User: This nanobody is designed against an archaeal DUF91 domain-containing protein.

Target: MIKAKLIKHDRYVKELVSLIRPNYDSISTHIFLSNNKRVIGEIDIVAEKNGKIDVFEVKCSYRIYKARQQLRKIKKYLDKPINNFFFYCGSANLLHLINI

Starting design: QVQLVESGGGLVQAGGSLTLSCVASGRTSSLIAMGWFRQAPGKEREFVAAIILFLDSTNYADSVKGRFTISRDDAKNTVYLQMNSLKPEETAVYYCAAASSIRFGLYEELVDYWGQGTQVTVSS

Predicted starting complex, target first:
Amino acid sequence: MIKAKLIKHDRYVKELVSLIRPNYDSISTHIFLSNNKRVIGEIDIVAEKNGKIDVFEVKCSYRIYKARQQLRKIKKYLDKPINNFFFYCGSANLLHLINI
Amino acid sequence: QVQLVESGGGLVQAGGSLTLSCVASGRTSSLIAMGWFRQAPGKEREFVAAIILFLDSTNYADSVKGRFTISRDDAKNTVYLQMNSLKPEETAVYYCAAASSIRFGLYEELVDYWGQGTQVTVSS
């Protein structure tokens, strides 16, 4: 159950990366978010274009409120300004622009 | 929230060209995609073209590929549809559409905002 969900999540991350890659200069996945040497979270996708970064939170199901909470945490603790926040629901193939 | 206003429609001879404009106002920063649909008399509304704003990625209906071009001017919050080599069967009301969510294309069921429509008439 948990392992199958992680495999599915990683497949959705790879799917989304392939769809967005042509328009970004660089893409990183599974980036650890740290506060004073302690890992406090993980960022699914960080994509950079022209010195600006976009952040994507990936869920298997339509858990938009959970995704919004994670994105707020990323905004608070990442020491770079973030241009756009997105939520991707893999099972629905749905990309949402999130306002934070 | 968001208002869309089309312009540029009119009468044109077959083989001719027109450029449609759609100006977005209001909370335009919430938009992820903009595009065009059209509805001919007695027919269902159909997709024409879309642009995914953060990707600068465009897609087109097969029937218009190579003849129509969608583009944007972010400073003016405006999307354009350049229509070349127009055919009489492309006579329709053209609607601007916008959405805050996508499936990597602009699908009618995901459209959040519609313009009033602009008439394009292509005479033979």

How does it sit?

Reply: The structures are models, and calculation alone decides whether a mutation strengthens, weakens or maintains binding. Numbering is sequential along each chain, not by an antibody scheme.

The binder's CDR3 runs along a target strand: I102 pairs backbones with target L95, S101 lies against L94 and H96, and F104 nestles among L16, L19, I20 and L95. Binder I32 (CDR1) and F54 (CDR2) cover target F86 and L95.

User: What does S to N at position 101, with R to K at 103, do?

Reply: Predicted affinity falls sharply. S101 rests on target L94 and H96, and R103 hydrogen-bonds to target A92's backbone. The variant has no reliable placement, and either mutation could be responsible.

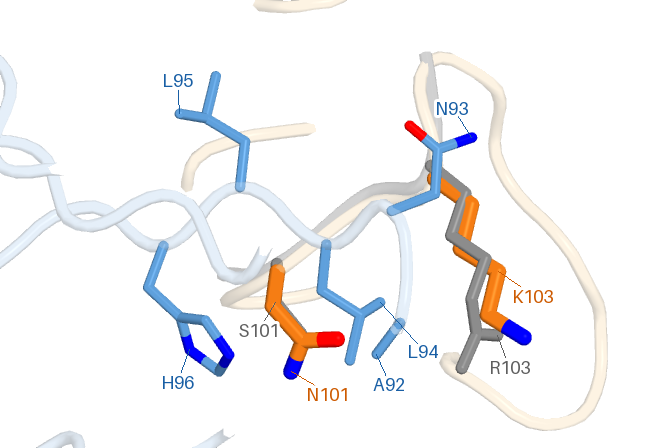
Positions 101 (S to N) and 103 (R to K) near target A92 to H96, with old side chains gray, new ones orange and target residues blue. Each close-up shows one of several predicted models, with close polar atoms joined by dashes; the text counts only contacts that most of the models share.

User: And S to Y at position 101, with I to D at 102?

Reply: The calculation strongly disfavors it, finding no dependable pose. Aspartate would put charge beside hydrophobic target L95, and tyrosine adds bulk near H96, but their effects are inseparable.

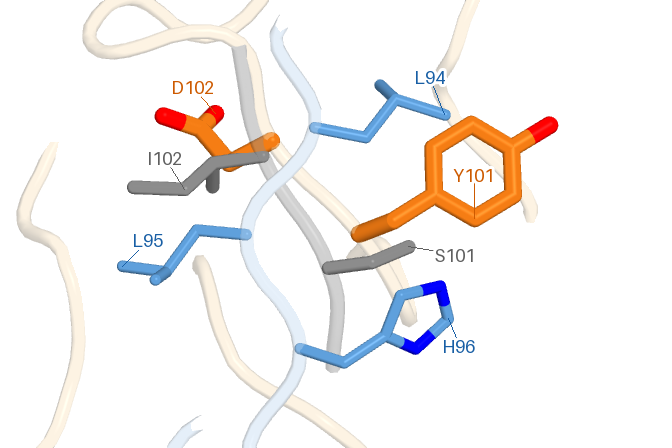
Positions 101 (S to Y) and 102 (I to D) with target L94, L95 and H96.

User: R to D at position 103 alone?

Reply: It is predicted to bind far worse, with no settled pose. Short, negative aspartate probably cannot replace arginine's reach along target N93 and L94.

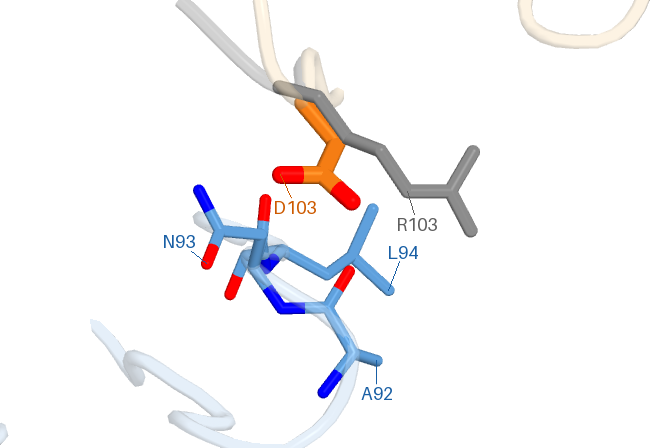
R to D at position 103, overlaid on the earlier pose, with target A92, N93 and L94.

User: R to T at position 27, with D to R at 56?

Reply: This variant comes out far behind in the prediction and cannot be placed reliably. R27 in CDR1 only grazes target N99, and D56 in CDR2 target N23, so contacts explain little.

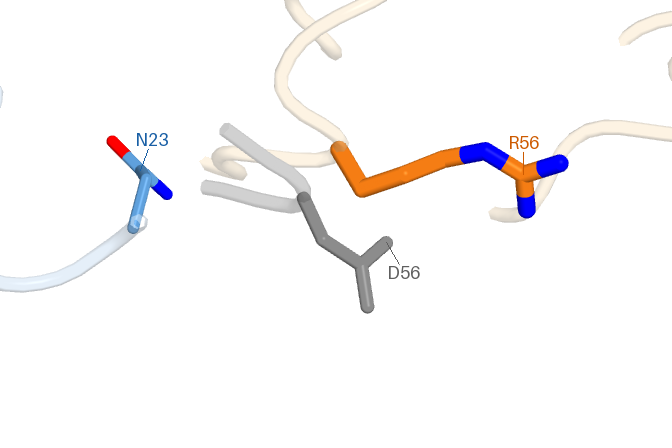
D to R at position 56 beside target N23.

User: S to F at position 101, with F to H at 104?

Reply: Predicted binding is greatly reduced, and the pose becomes uncertain. Polar histidine may suit the target's leucine-rich pocket less than F104 does, though the bulk at 101 could also matter.

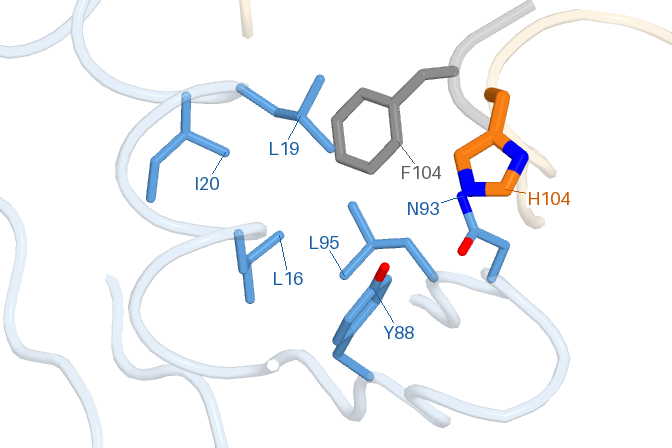
F to H at position 104, overlaid on the earlier pose, with target L16, L19, I20 and L95.

User: L to H at position 55, with L to I at 110?

Reply: The pair is heavily disfavored by the calculation. L55 in CDR2 meets target N23, and L110 in CDR3 leans on target L94. Without a trustworthy pose, neither mutation can be singled out.

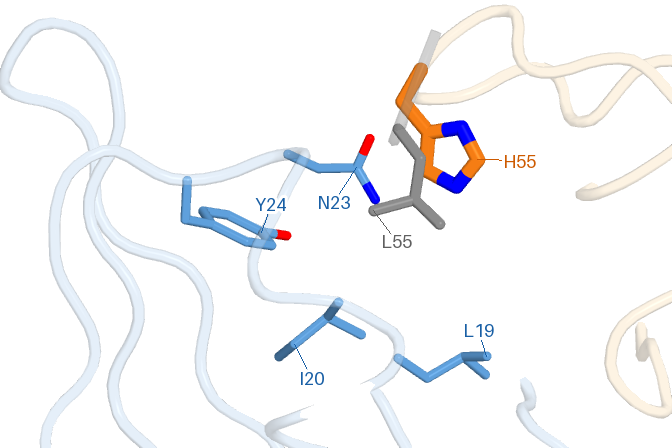
L to H at position 55 near target I20, N23 and Y24.

User: S to M at position 101?

Reply: Predicted binding is essentially unchanged, so the starting design stays. Methionine touches target L94 and H96 as serine does, suggesting room for a longer, flexible side chain.

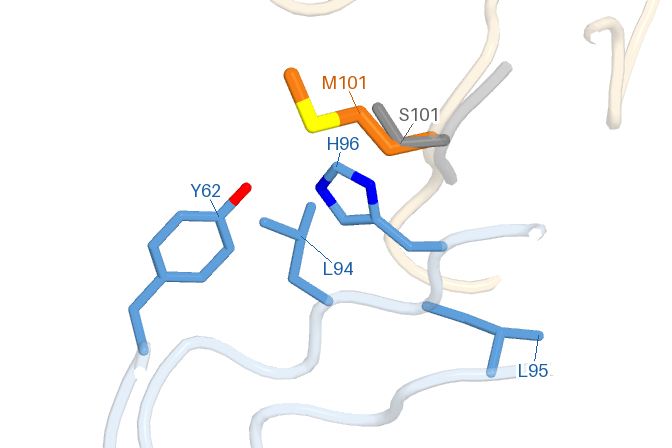
S to M at position 101 with target L94, L95 and H96.

User: F to W at position 104?

Reply: Predicted affinity rises, making this the best design so far. Tryptophan keeps target L16, L19 and L95, trades I20 for Y88, and hydrogen-bonds to N93. Its larger ring and NH group plausibly suit a hydrophobic pocket with a polar rim.

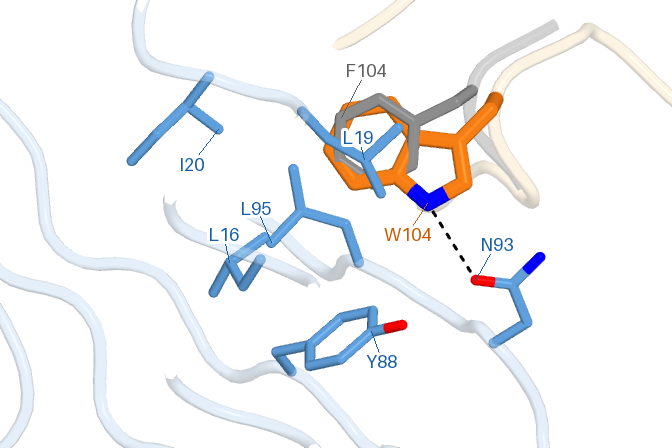
F to W at position 104 among target L16, L19, Y88, N93 and L95.

User: On that design, F to L at position 54, with S to Q at 100?

Reply: It is predicted to bind much worse, without a credible pose. F54 touches target Y24, F56, F86 and L95, while S100 in CDR3 makes backbone hydrogen bonds to H96 and L97. Either set could be disturbed.

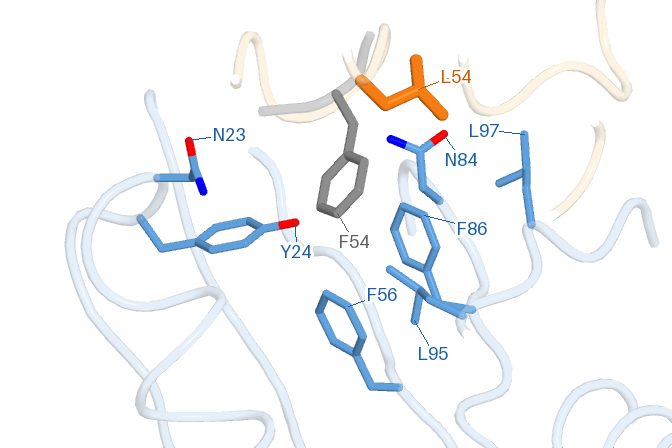
F to L at position 54 with target Y24, F56, F86 and L95.

User: L to T at position 55, with S to N at 100?

Reply: Predicted affinity drops steeply, and the placement is unreliable. Threonine offers less surface to target N23 and asparagine might upset the pairing with target L97, but neither is isolated.

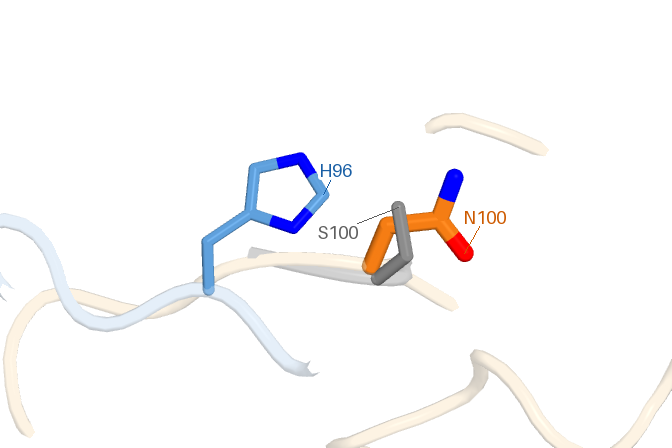
S to N at position 100 beside target H96.

User: F to L at position 54 by itself?

Reply: It comes out far behind in the prediction, so this mutation alone suffices to unsettle the pose. Leucine is hydrophobic too, but presumably cannot replace a flat ring against target Y24, F56 and F86.

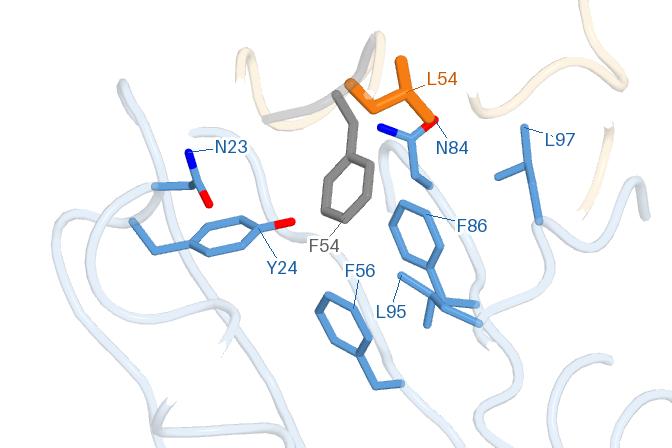
F to L at position 54 near target Y24, F56 and F86.

User: S to N at position 29, with I to P at 32?

Reply: Predicted binding is severely reduced, with no convincing pose. S29 only skims target L97 and N99, whereas I32 covers F86 and L95. Proline might distort CDR1, though its share is unknown.

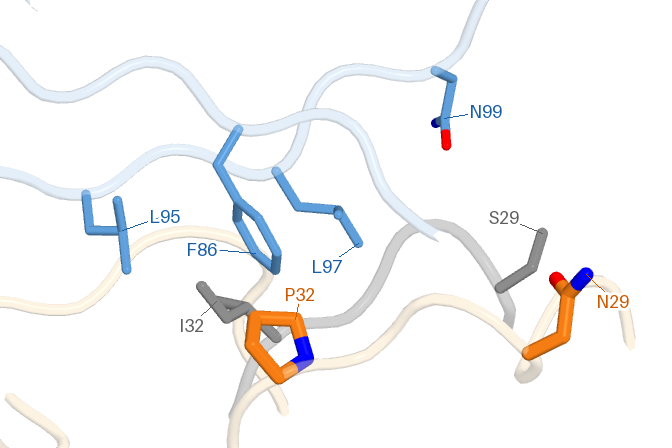
Positions 29 (S to N) and 32 (I to P) with target F86, L95, L97 and N99.

User: L to V at position 31, with R to K at 103?

Reply: The calculation favors this variant, and both mutations join W104 in the best design so far. The contacts do not explain why. V31 in CDR1, like leucine, just brushes target L97, and lysine keeps L94 but loses A92 and N93. Binder I32 also loses target L95, and F54 loses F56 and F86.

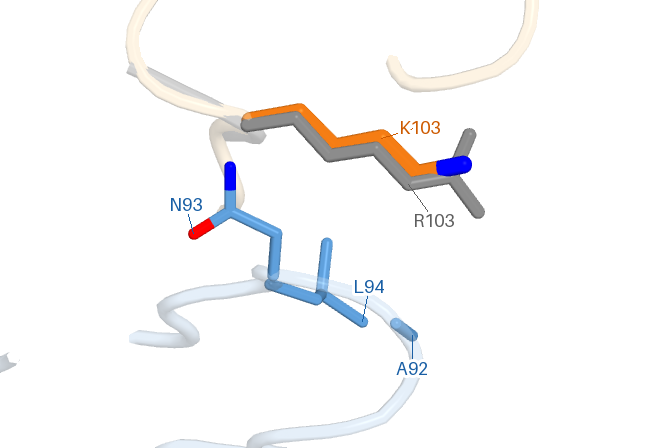
R to K at position 103 with target A92, N93 and L94.

User: V to A at position 31 next?

Reply: Predicted binding is improved, and A31 is carried forward. It hardly reaches target L97, like valine, but its neighbors shift: binder I32 trades target L97 for L95, and F54 gains Y24 and F56, though S101 loses a hydrogen bond to H96. The smaller side chain may let the loops settle closer.

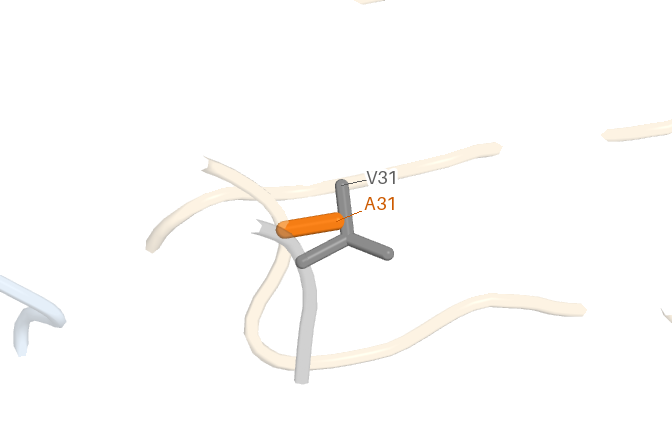
V to A at position 31, with no target residue close enough to draw.

User: S to I at position 100, with W to F at 104?

Reply: It is predicted to bind worse than the best design so far. Isoleucine keeps the backbone pairing with target L97 and adds contact with H96. Phenylalanine gains target I20 but gives up Y88 and the N93 hydrogen bond. That fits tryptophan's earlier advantage, although isoleucine may contribute.

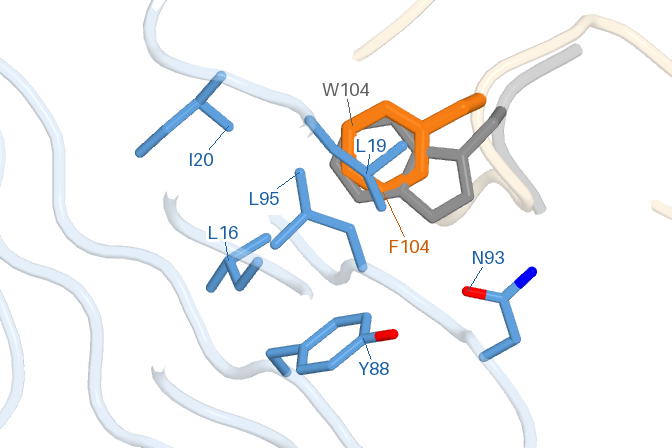
W to F at position 104 among target L16, L19, I20, Y88 and N93.

User: S to N at position 101, with L to R at 110?

Reply: Predicted affinity falls a long way, and no reliable pose emerges. Both original residues touch target L94, where charged arginine may be a poor substitute. N101 now appears in two strongly disfavored variants, but never alone.

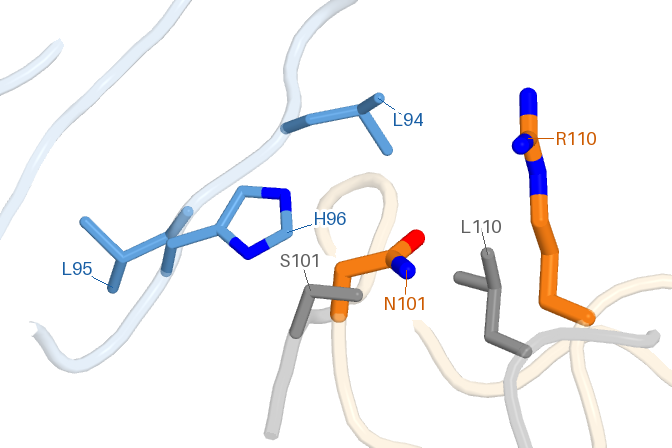
Positions 101 (S to N) and 110 (L to R) with target L94, L95 and H96.

User: I to T at position 102, with K to R at 103?

Reply: This comes out ahead in the prediction and becomes the best design so far. Threonine keeps the backbone bond to target L95, and arginine touches L94 as lysine does. Threonine's branched shape suits strands, as isoleucine's does, but the unchanged contacts leave the gain unexplained.

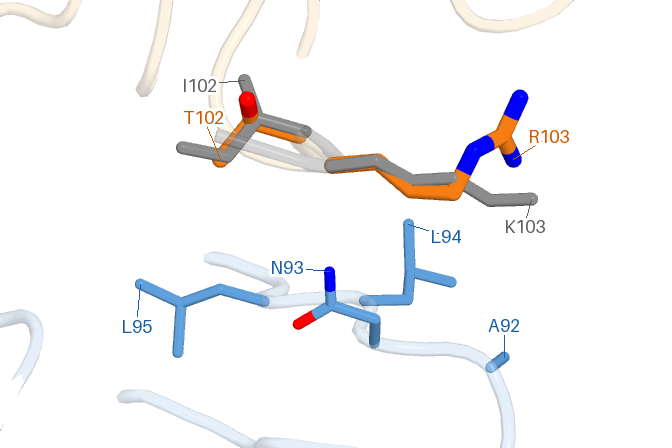
Positions 102 (I to T) and 103 (K to R) with target A92 to L95.

User: F to I at position 54?

Reply: Predicted binding is greatly reduced. Isoleucine keeps target F56, F86 and L95 and adds a backbone hydrogen bond to N23, but loses I20 and Y24. Binder L55 also loses contact with target N23, and L110 with L94. As with leucine, the missing ring seems the likely cause.

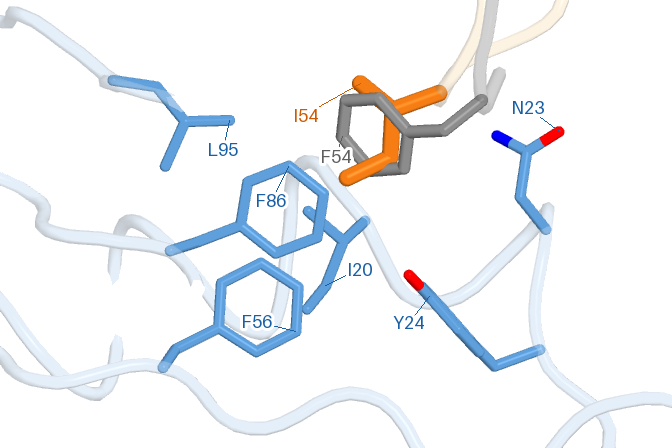
F to I at position 54 with target I20, Y24, F56 and F86.

User: Which design is best overall?

Reply: The one carrying A31, T102 and W104, with R103 restored. It is predicted to bind far better than the start, with a confidently modelled interface.

Final design: QVQLVESGGGLVQAGGSLTLSCVASGRTSSAIAMGWFRQAPGKEREFVAAIILFLDSTNYADSVKGRFTISRDDAKNTVYLQMNSLKPEETAVYYCAAASSTRWGLYEELVDYWGQGTQVTVSS

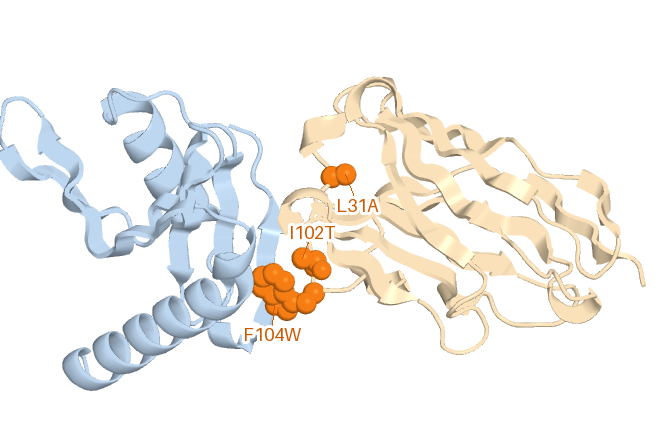
The final complex, target pale blue and binder pale orange, with side chains that differ from the start as orange spheres.

User: What does this target want from a binder?

Reply: The predictions favor two aromatic anchors: F54 against target I20, Y24, F56, F86 and L95, and W104 in the pocket by L16, L19 and Y88, hydrogen-bonded to N93. Binder S100 and T102 pair backbones with target L97 and L95. Position 103 suits a long, positive side chain, 101 accepts serine or methionine, and 31 does best with small alanine. Hydrophobic I32, L55 and L110 complete the interface, though they are only ever changed alongside other residues.

The calculations argue against leucine or isoleucine at 54 and aspartate at 103. Asparagine or aromatics at 101, aspartate at 102, histidine at 104 and proline at 32 are suspect, but only on the evidence of paired mutations.